A protein surface rich in arginine and lysine poses a particular chemical problem: its side chains are long, mobile and well solvated, so a binder must compensate for the water and the freedom that they lose on contact. The site considered here, on a LytTr DNA-binding domain-containing protein from Paenibacillus, combined such basic residues with the rings of a histidine, a tryptophan and a proline.

Target sequence: MLSVTTSQDGGKIEDIHIENIFYMAWEGTIDRSIIYSTEGTYYLPGPVKYWLNAINNMGYKFLHVDRATIINTENVVSVNSIYKEAYFESEITKRSVRCEIVNHRYKSFMEELTVMNPRVVLT

Starting design, a helical minibinder of 87 residues: NLLTEEQVISLIEEELDKLAEKAKKNSDSDKLLDEFSSRVSKILERKGDEDIADEILIAAEDLIDENEKYSEKKGDEFMDKVKKVFQ

This is the structural model for those sequences.
Amino acid sequence: MLSVTTSQDGGKIEDIHIENIFYMAWEGTIDRSIIYSTEGTYYLPGPVKYWLNAINNMGYKFLHVDRATIINTENVVSVNSIYKEAYFESEITKRSVRCEIVNHRYKSFMEELTVMNPRVVLT
Amino acid sequence: NLLTEEQVISLIEEELDKLAEKAKKNSDSDKLLDEFSSRVSKILERKGDEDIADEILIAAEDLIDENEKYSEKKGDEFMDKVKKVFQ
């Protein structure tokens, strides 16, 4: 469980399941990390580097996809090698949640991802 | 053709000096870092070692972060990593 807020300025405190997180991205214009999950969008103070350490110390397997974004590897279903994008569902549409992996991290990310989640499909 | 190790280090150091000067004048850290990374990537393509390039570009992400602007310490640490990658 992780305590988060429903808006960038606080709003309501809610507890979410970490396993339901797709990815988290730091947004400097609002000074918040944004959480994209199965149940919606949530906010945390502090950068994803801080949260990566805290979350993985609890036994989860999050990885950086770029300097400001971390992904929950256990929720990745497939990765498109041309666009260097991770998807969290089998039937991909225009509205499917996706997370880009920056070019200079792609090789190391794929090496770690296939170890952490051997079921991931490469396309 | 391909650059030598010494030529690559020298060119990267030149780009770092440009970043340092721009950081004094400009608050758009993400744009500055993106430009630096792009130019360093082009230099590293002329060396021809993709694994070295990826390692150096990952290290470059630490030159500017949300808590601290560019500093001489960060620049020195980055150049030390660059030199070590070639050893």
């Amino acid at each position: 469980m992780l305590s988060v807020t429903t808006s960038q300025d606080g709003g309501k405190i809610e507890d979410i399941h970490i396993e339901n997180i797709f990815y988290m991205a730091w947004e400097g214009t609002i000074d918040r990390s944004i959480i994209y999950s199965t149940e919606g969008t949530y906010y945390l103070p502090g950068p994803v580097k801080y949260w990566l350490n805290a979350i993985n110390n609890m036994g989860y397997k999050f990885l950086h996809v770029d300097r400001a974004t971390i992904i929950n590897t256990e929720n990745v279903v497939s990765v498109n090698s041309i666009y260097k994008e991770a998807y969290f569902e089998s039937e991909i549409t225009k509205r499917s949640v996706r997370c880009e992996i920056v070019n200079h991290r792609y090789k190391s990310f794929m090496e770690e991802l296939t170890v952490m989640n051997p079921r991931v499909v490469l396309t | 053709n391909l650059l030598t190790e010494e030529q690559v280090i020298s060119l990267i150091e030149e780009e770092l000096d440009k970043l340092a000067e721009k950081a004094k004048k400009n608050s758009d850290s993400d744009k500055l870092l993106d430009e630096f990374s792009s130019r360093v990537s082009k230099i590293l393509e002329r060396k021809g070692d993709e694994d070295i390039a990826d390692e150096i570009l990952i290290a470059a992400e630490d030159l500017i972060d949300e808590n601290e602007k560019y500093s001489e310490k960060k620049g020195d640490e980055f150049m030390d990593k660059v030199k070590k990658v070639f050893q």

In the starting model, D30 on the binder's second helix formed a salt bridge with target R67, and L33 lay against the same arginine. On the third helix, D51 paired with target K107, D54 and L57 rested against target H104, and I58 met target R105. Binder E61 touched target R67, hydrogen-bonded to H104 and formed a salt bridge with R105. In the following loop, binder E66 lay against target W26 and P47.

Each step made substitutions in the parent, meaning the best design up to that point. All structures, and every gain, loss or absence of change in binding, were estimated by computation rather than measured.

## Step 1: Positions 54 and 61

D54T and E61S together greatly reduced predicted binding. The variant could not be placed reliably on the target. Serine lacks the reach and charge with which E61 had engaged target H104 and R105, although threonine may also have disturbed the contact between position 54 and H104.

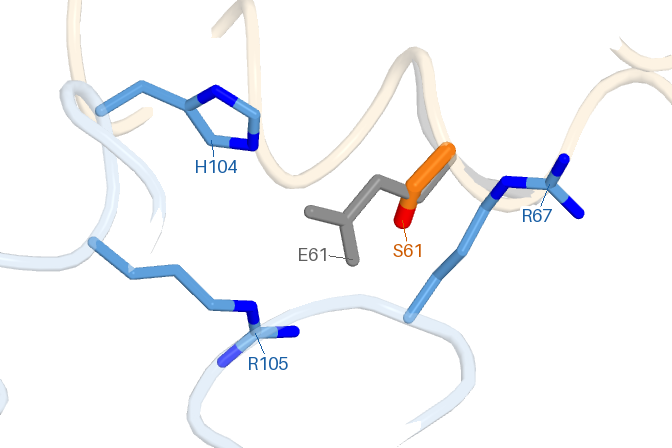
E61S overlaid on the parent's pose, with the old side chain in gray, the new one in orange and target R67, H104 and R105 in blue. Dashes in these pictures mark polar contacts in a single prediction; a bond that most other predictions lack is treated as absent in the text.

## Step 2: Position 61

With E61R alone, predicted affinity was far lower, and no dependable binding mode remained. The substitution put a positive charge where a carboxylate had sat between target R67 and R105, probably exchanging attraction for repulsion.

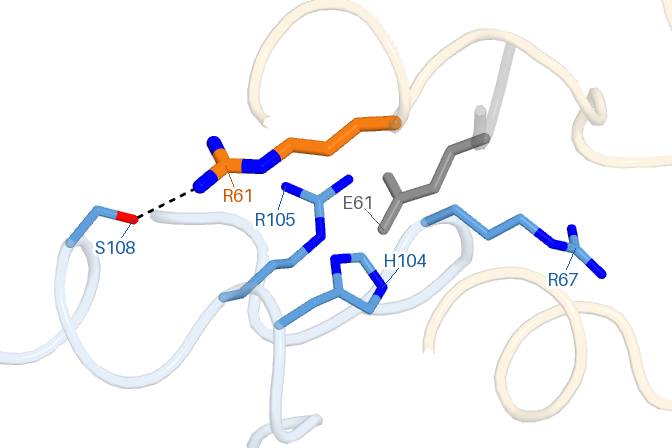
E61R with target R67, H104, R105 and S108.

## Step 3: Position 61

The E61Q variant underperformed the parent in silico, and its position on the target became uncertain. Glutamine is about the size of glutamate and can still form hydrogen bonds, but it cannot make the salt bridge to target R105. This comparison suggested that the negative charge itself mattered.

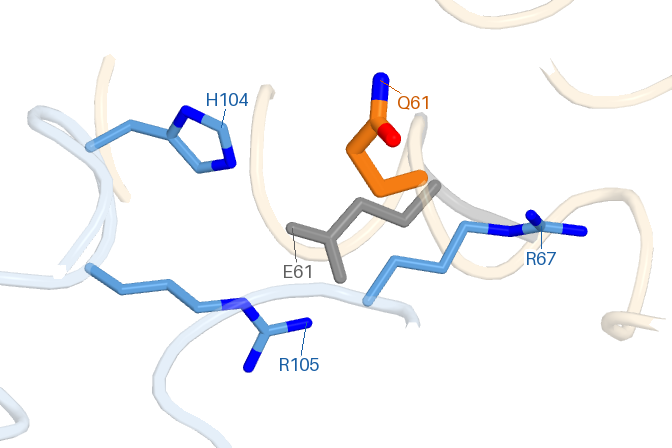
E61Q beside target R67, H104 and R105.

## Step 4: Positions 61 and 66

Combining E61L with E66L made the design much less likely to bind, by the model. No well-defined complex emerged. Leucine at 66 might in principle suit target W26 and P47, but at 61 it offered nothing to replace the polar bonds to target H104 and R105. The two effects could not be separated.

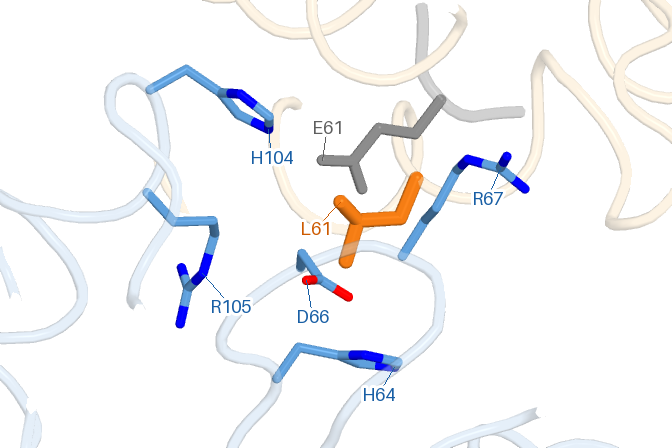
E61L with target H64, D66, R67, H104 and R105.

## Step 5: Positions 54 and 64

D54G and I64Y lowered predicted affinity and left the binder's placement in doubt. Glycine removed the side chain that had met target H104, and it tends to loosen helices. Tyrosine added bulk in the loop, where I64 had only grazed target R67. Either change could have been responsible.

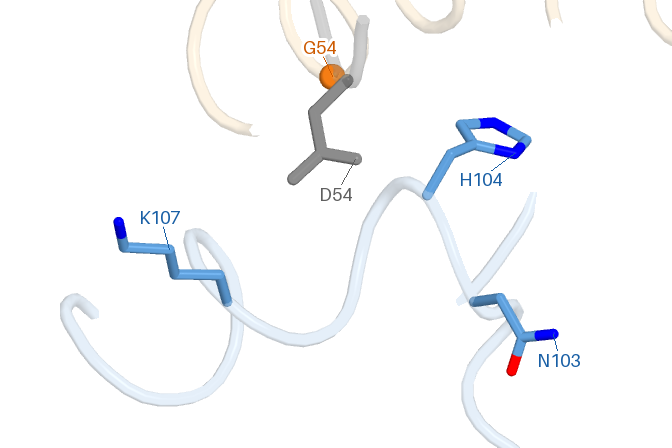
D54G near target N103, H104 and K107.

## Step 6: Positions 33, 57 and 61

When L33I, L57F and E61Y were introduced together, predicted binding was reduced. The two leucines had rested against target R67 and H104, respectively, but the modelled complex was too uncertain to show what their replacements did. Loss of the E61 carboxylate was a plausible cause, given step 3.

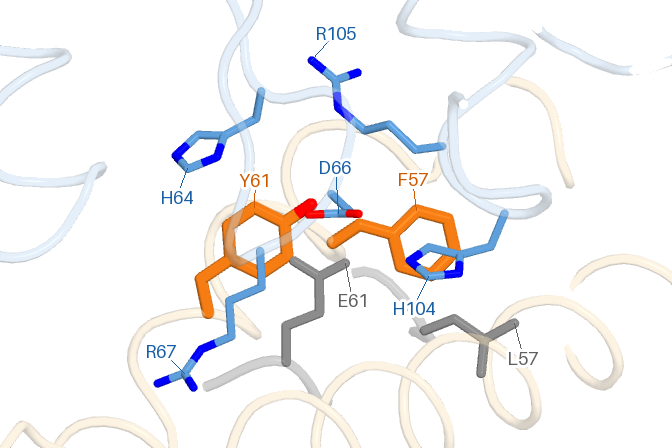
E61Y and L57F with target H64, D66, R67, H104 and R105.

## Step 7: Positions 30, 54 and 61

A variant carrying D30N, D54P and E61H underperformed in silico, with no trustworthy orientation on the target. It lacked the acids that had paired with target R67 and R105, and it placed a proline, which often distorts helices, opposite target H104. Any of these changes could have contributed.

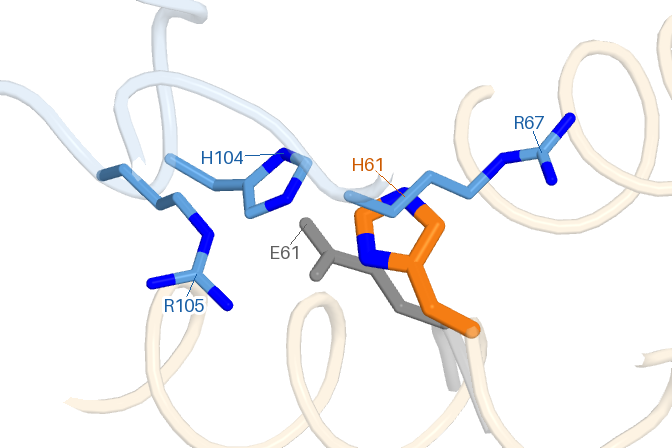
E61H overlaid on the parent's pose, beside target R67, H104 and R105.

## Step 8: Positions 32, 58 and 74

L32Y, I58F and K74A gave a much lower predicted affinity, and the binder could not be positioned with confidence. Of the original residues, only I58 had made steady contact, against target R105. Phenylalanine may have fitted poorly there, or the other substitutions may have affected the binder's own fold.

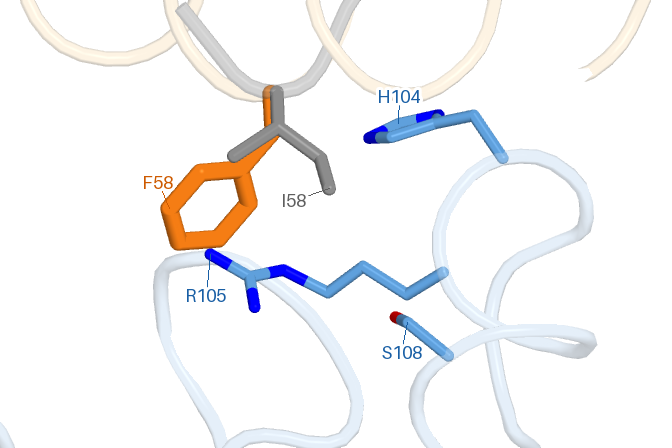
I58F superimposed on the parent's pose, with target H104, R105 and S108.

## Step 9: Position 54

By the model, D54E made the design less likely to bind. No reliable arrangement of the two chains was found. Because glutamate kept the charge and added only a methylene group, the result suggested that the space beside target H104 was sensitive to side-chain length.

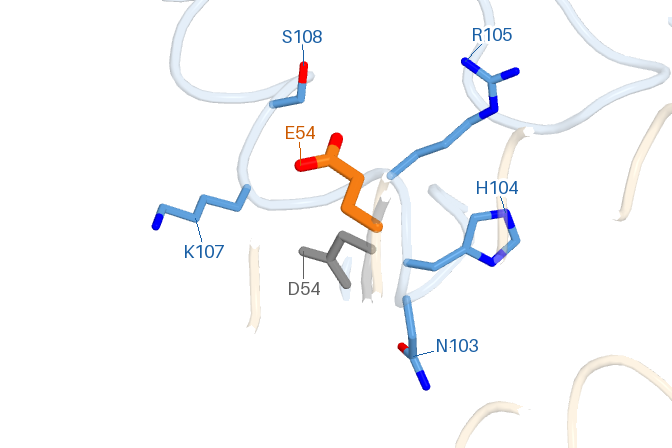
D54E with target N103, H104, R105, K107 and S108.

## Step 10: Positions 30, 33 and 57

With D30Y, L33E and L57S, predicted binding was sharply reduced and the interface became ill-defined. The substitutions removed the aspartate paired with target R67 and both leucines that had lain against target R67 and H104. E61 was retained, so it was apparently insufficient without this support. The starting design remained the parent.

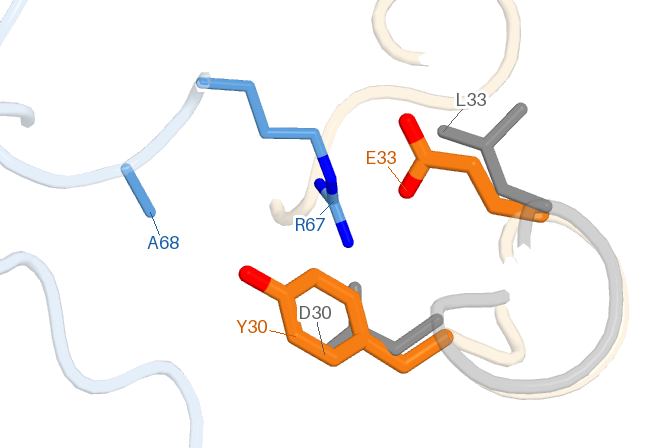
D30Y and L33E overlaid on the parent's pose, near target R67 and A68.

## Step 11: Positions 29, 54 and 66

The combination of S29P, D54N and E66Q improved predicted binding and became the new parent. Binder Q66 stayed against target W26 and P47 and added a hydrogen bond to the backbone of target R67, while binder E61 gained a backbone hydrogen bond with that same arginine. N54, similar in size to aspartate, preserved the contact with target H104.

P29 made no lasting contact, though proline near the start of a helix can stiffen it. The new hydrogen bonds offered a reasonable explanation, but no substitution could be credited individually.

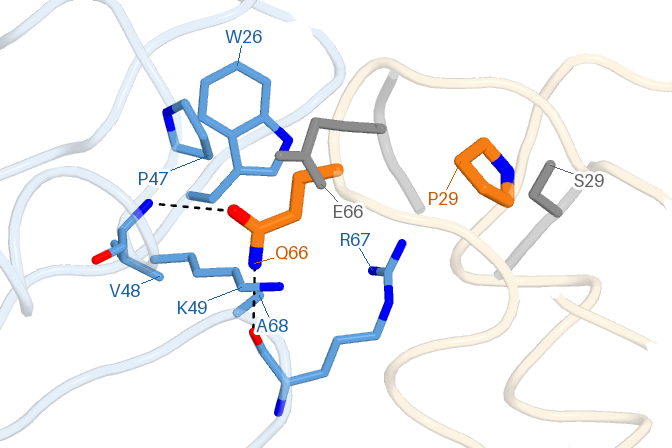
E66Q and S29P with target W26, P47, V48, K49, R67 and A68.

## Step 12: Position 33

The L33Y variant outperformed the parent in silico and was carried forward. Like leucine, tyrosine lay against target R67, and its aromatic ring may have been a better partner for the flat, positive guanidinium group. The loop also adjusted: binder Q66 came against target R67 and binder N67 against target P47, while the backbone hydrogen bond gained by E61 was lost.

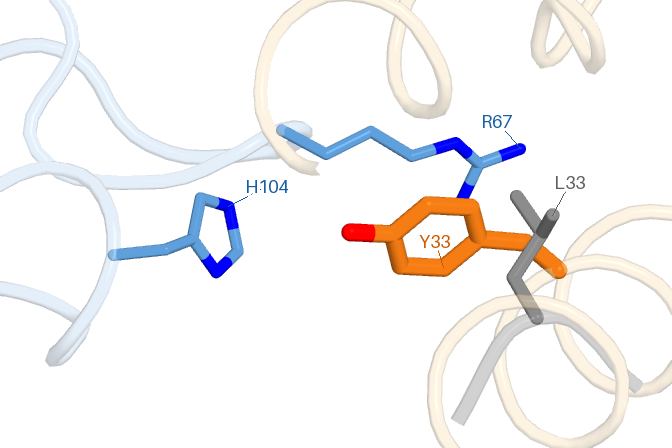
L33Y beside target R67 and H104.

## Step 13: Positions 65 and 67

D65E and N67T raised predicted affinity, and both were kept. Binder E65 maintained the salt bridge to target K49, while T67 touched target W26 as well as P47. Threonine's methyl group may have suited these rings, and the longer acid may have reached the lysine more easily. The gain came despite a new close approach of like charges, between binder K74 and target K49.

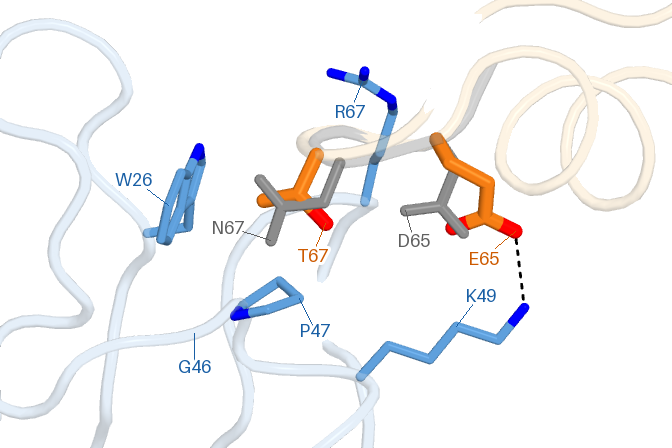
N67T and D65E with target W26, G46, P47, K49 and R67.

## Step 14: Positions 58 and 66

I58W with Q66D left the design far less likely to bind, by the model. Tryptophan extended the contact at 58 from target R105 to H104 and S108. Binder D66 formed a salt bridge with target R67 and touched P47, but gave up glutamine's contacts with W26 and A68.

Elsewhere, the salt bridges from binder D51 to target K107 and from binder D62 to target K49 disappeared, as did the packing of E61 against R105. The new contacts seemed to come at the expense of the wider fit.

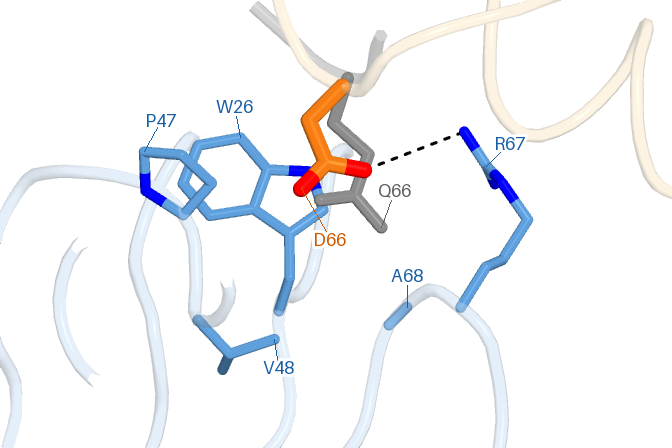
Q66D with target W26, P47, V48, R67 and A68.

## Step 15: Positions 58 and 61

After I58S and E61Q, predicted binding was severely reduced, and no credible complex was obtained. Both original side chains had engaged target R105, so the variant presumably deprived that arginine of a nonpolar surface and a countercharge at once.

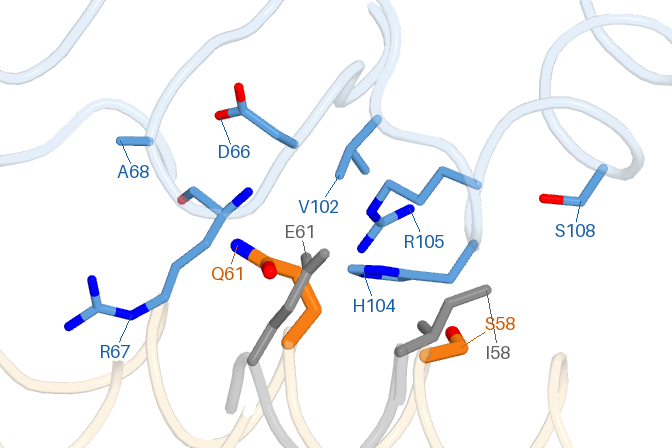
E61Q and I58S overlaid on the parent's pose, with target residues including R67, H104 and R105.

## Step 16: Positions 51, 66 and 67

The variant with D51E, Q66M and T67R underperformed by a wide margin in silico. E51 retained the salt bridge to target K107, and M66 kept glutamine's packing partners while adding target P47. The binder's new arginine at 67 left P47, stayed against target W26 and paired with target D31. Binder K74 was also no longer close to target K49. These mostly favorable-looking contacts did not explain the loss.

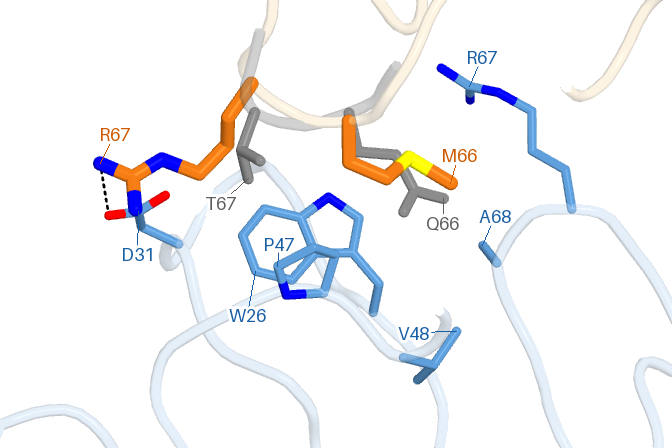
Q66M and T67R with target W26, D31, P47, V48, R67 and A68.

## Step 17: Position 61

E61V on its own made predicted affinity far lower, and the binder no longer had a well-defined placement. Short, nonpolar valine could reproduce neither the hydrogen bond to target H104 nor the salt bridge to R105. The improved parent evidently still depended on this glutamate.

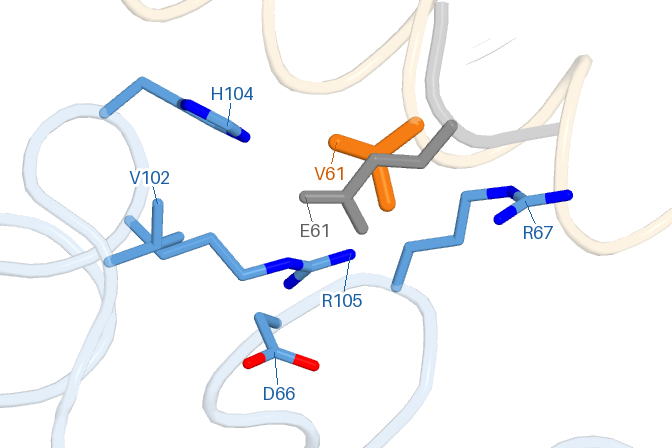
E61V superimposed on the parent's pose, with target D66, R67, V102, H104 and R105.

## Step 18: Positions 30 and 65

D30E and E65D greatly reduced predicted binding, although both conserved charge. E30 still paired with target R67, and E61 regained its backbone hydrogen bond. However, the shorter D65 only brushed target K49 and R67, losing its salt bridge, and binder T67 parted from target W26. Aspartate at 65 had reached K49 before step 13, so length alone could not explain this; its effect may have depended on T67 or E30.

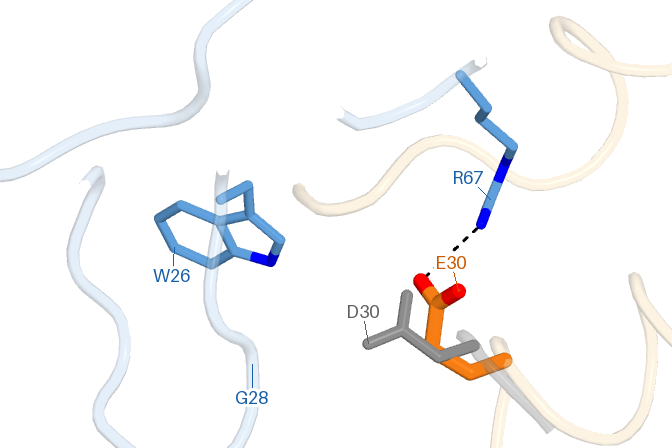
D30E near target W26, G28 and R67.

## The resulting design

The best design was that of step 13, which carried S29P, L33Y, D54N, D65E, E66Q and N67T. It far outperformed the starting design in silico, and its interface was modelled with confidence.

Final sequence: NLLTEEQVISLIEEELDKLAEKAKKNSDPDKLYDEFSSRVSKILERKGDEDIANEILIAAEDLIEQTEKYSEKKGDEFMDKVKKVFQ

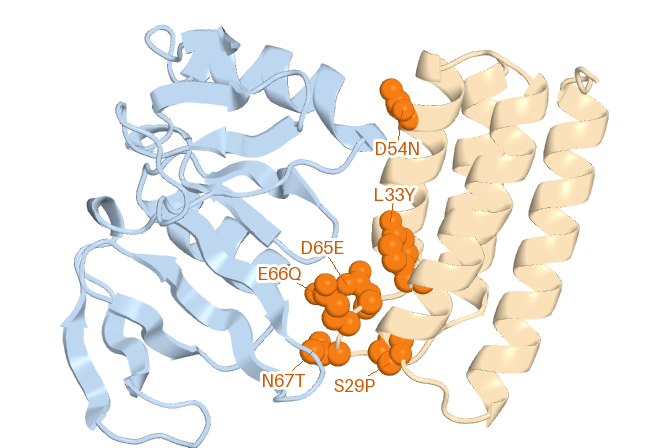
The final complex, with the target in pale blue, the binder in pale orange and the side chains that differ from the start as orange spheres.

Overall, the predictions favored a binder that met the target's basic side chains with both carboxylates and close packing. The clearest preference was for glutamate at binder position 61, among target R67, H104 and R105: every variant that replaced it underperformed. Further acids at 30, 51, 62 and 65 paired with target R67, K107 and K49. Tyrosine was preferred to leucine at 33, beside R67, in the only gain traced to a single substitution. A compact polar residue at 54 and aliphatic residues at 57 and 58 covered target H104 and R105, while neutral glutamine and threonine at 66 and 67 suited the region around target W26, although most of this evidence came from combined substitutions.

The predictions argued against neutralizing or reversing the charge at 61 and against lengthening the acid at 54. More tentatively, they disfavored aromatic residues or serine at 58, polar replacements for the packing residues at 33 and 57 such as glutamate and serine, and treating aspartate and glutamate as interchangeable. They also gave no assurance that an added salt bridge would help, favoring instead the designs that kept the existing charge pairs and the packing around them.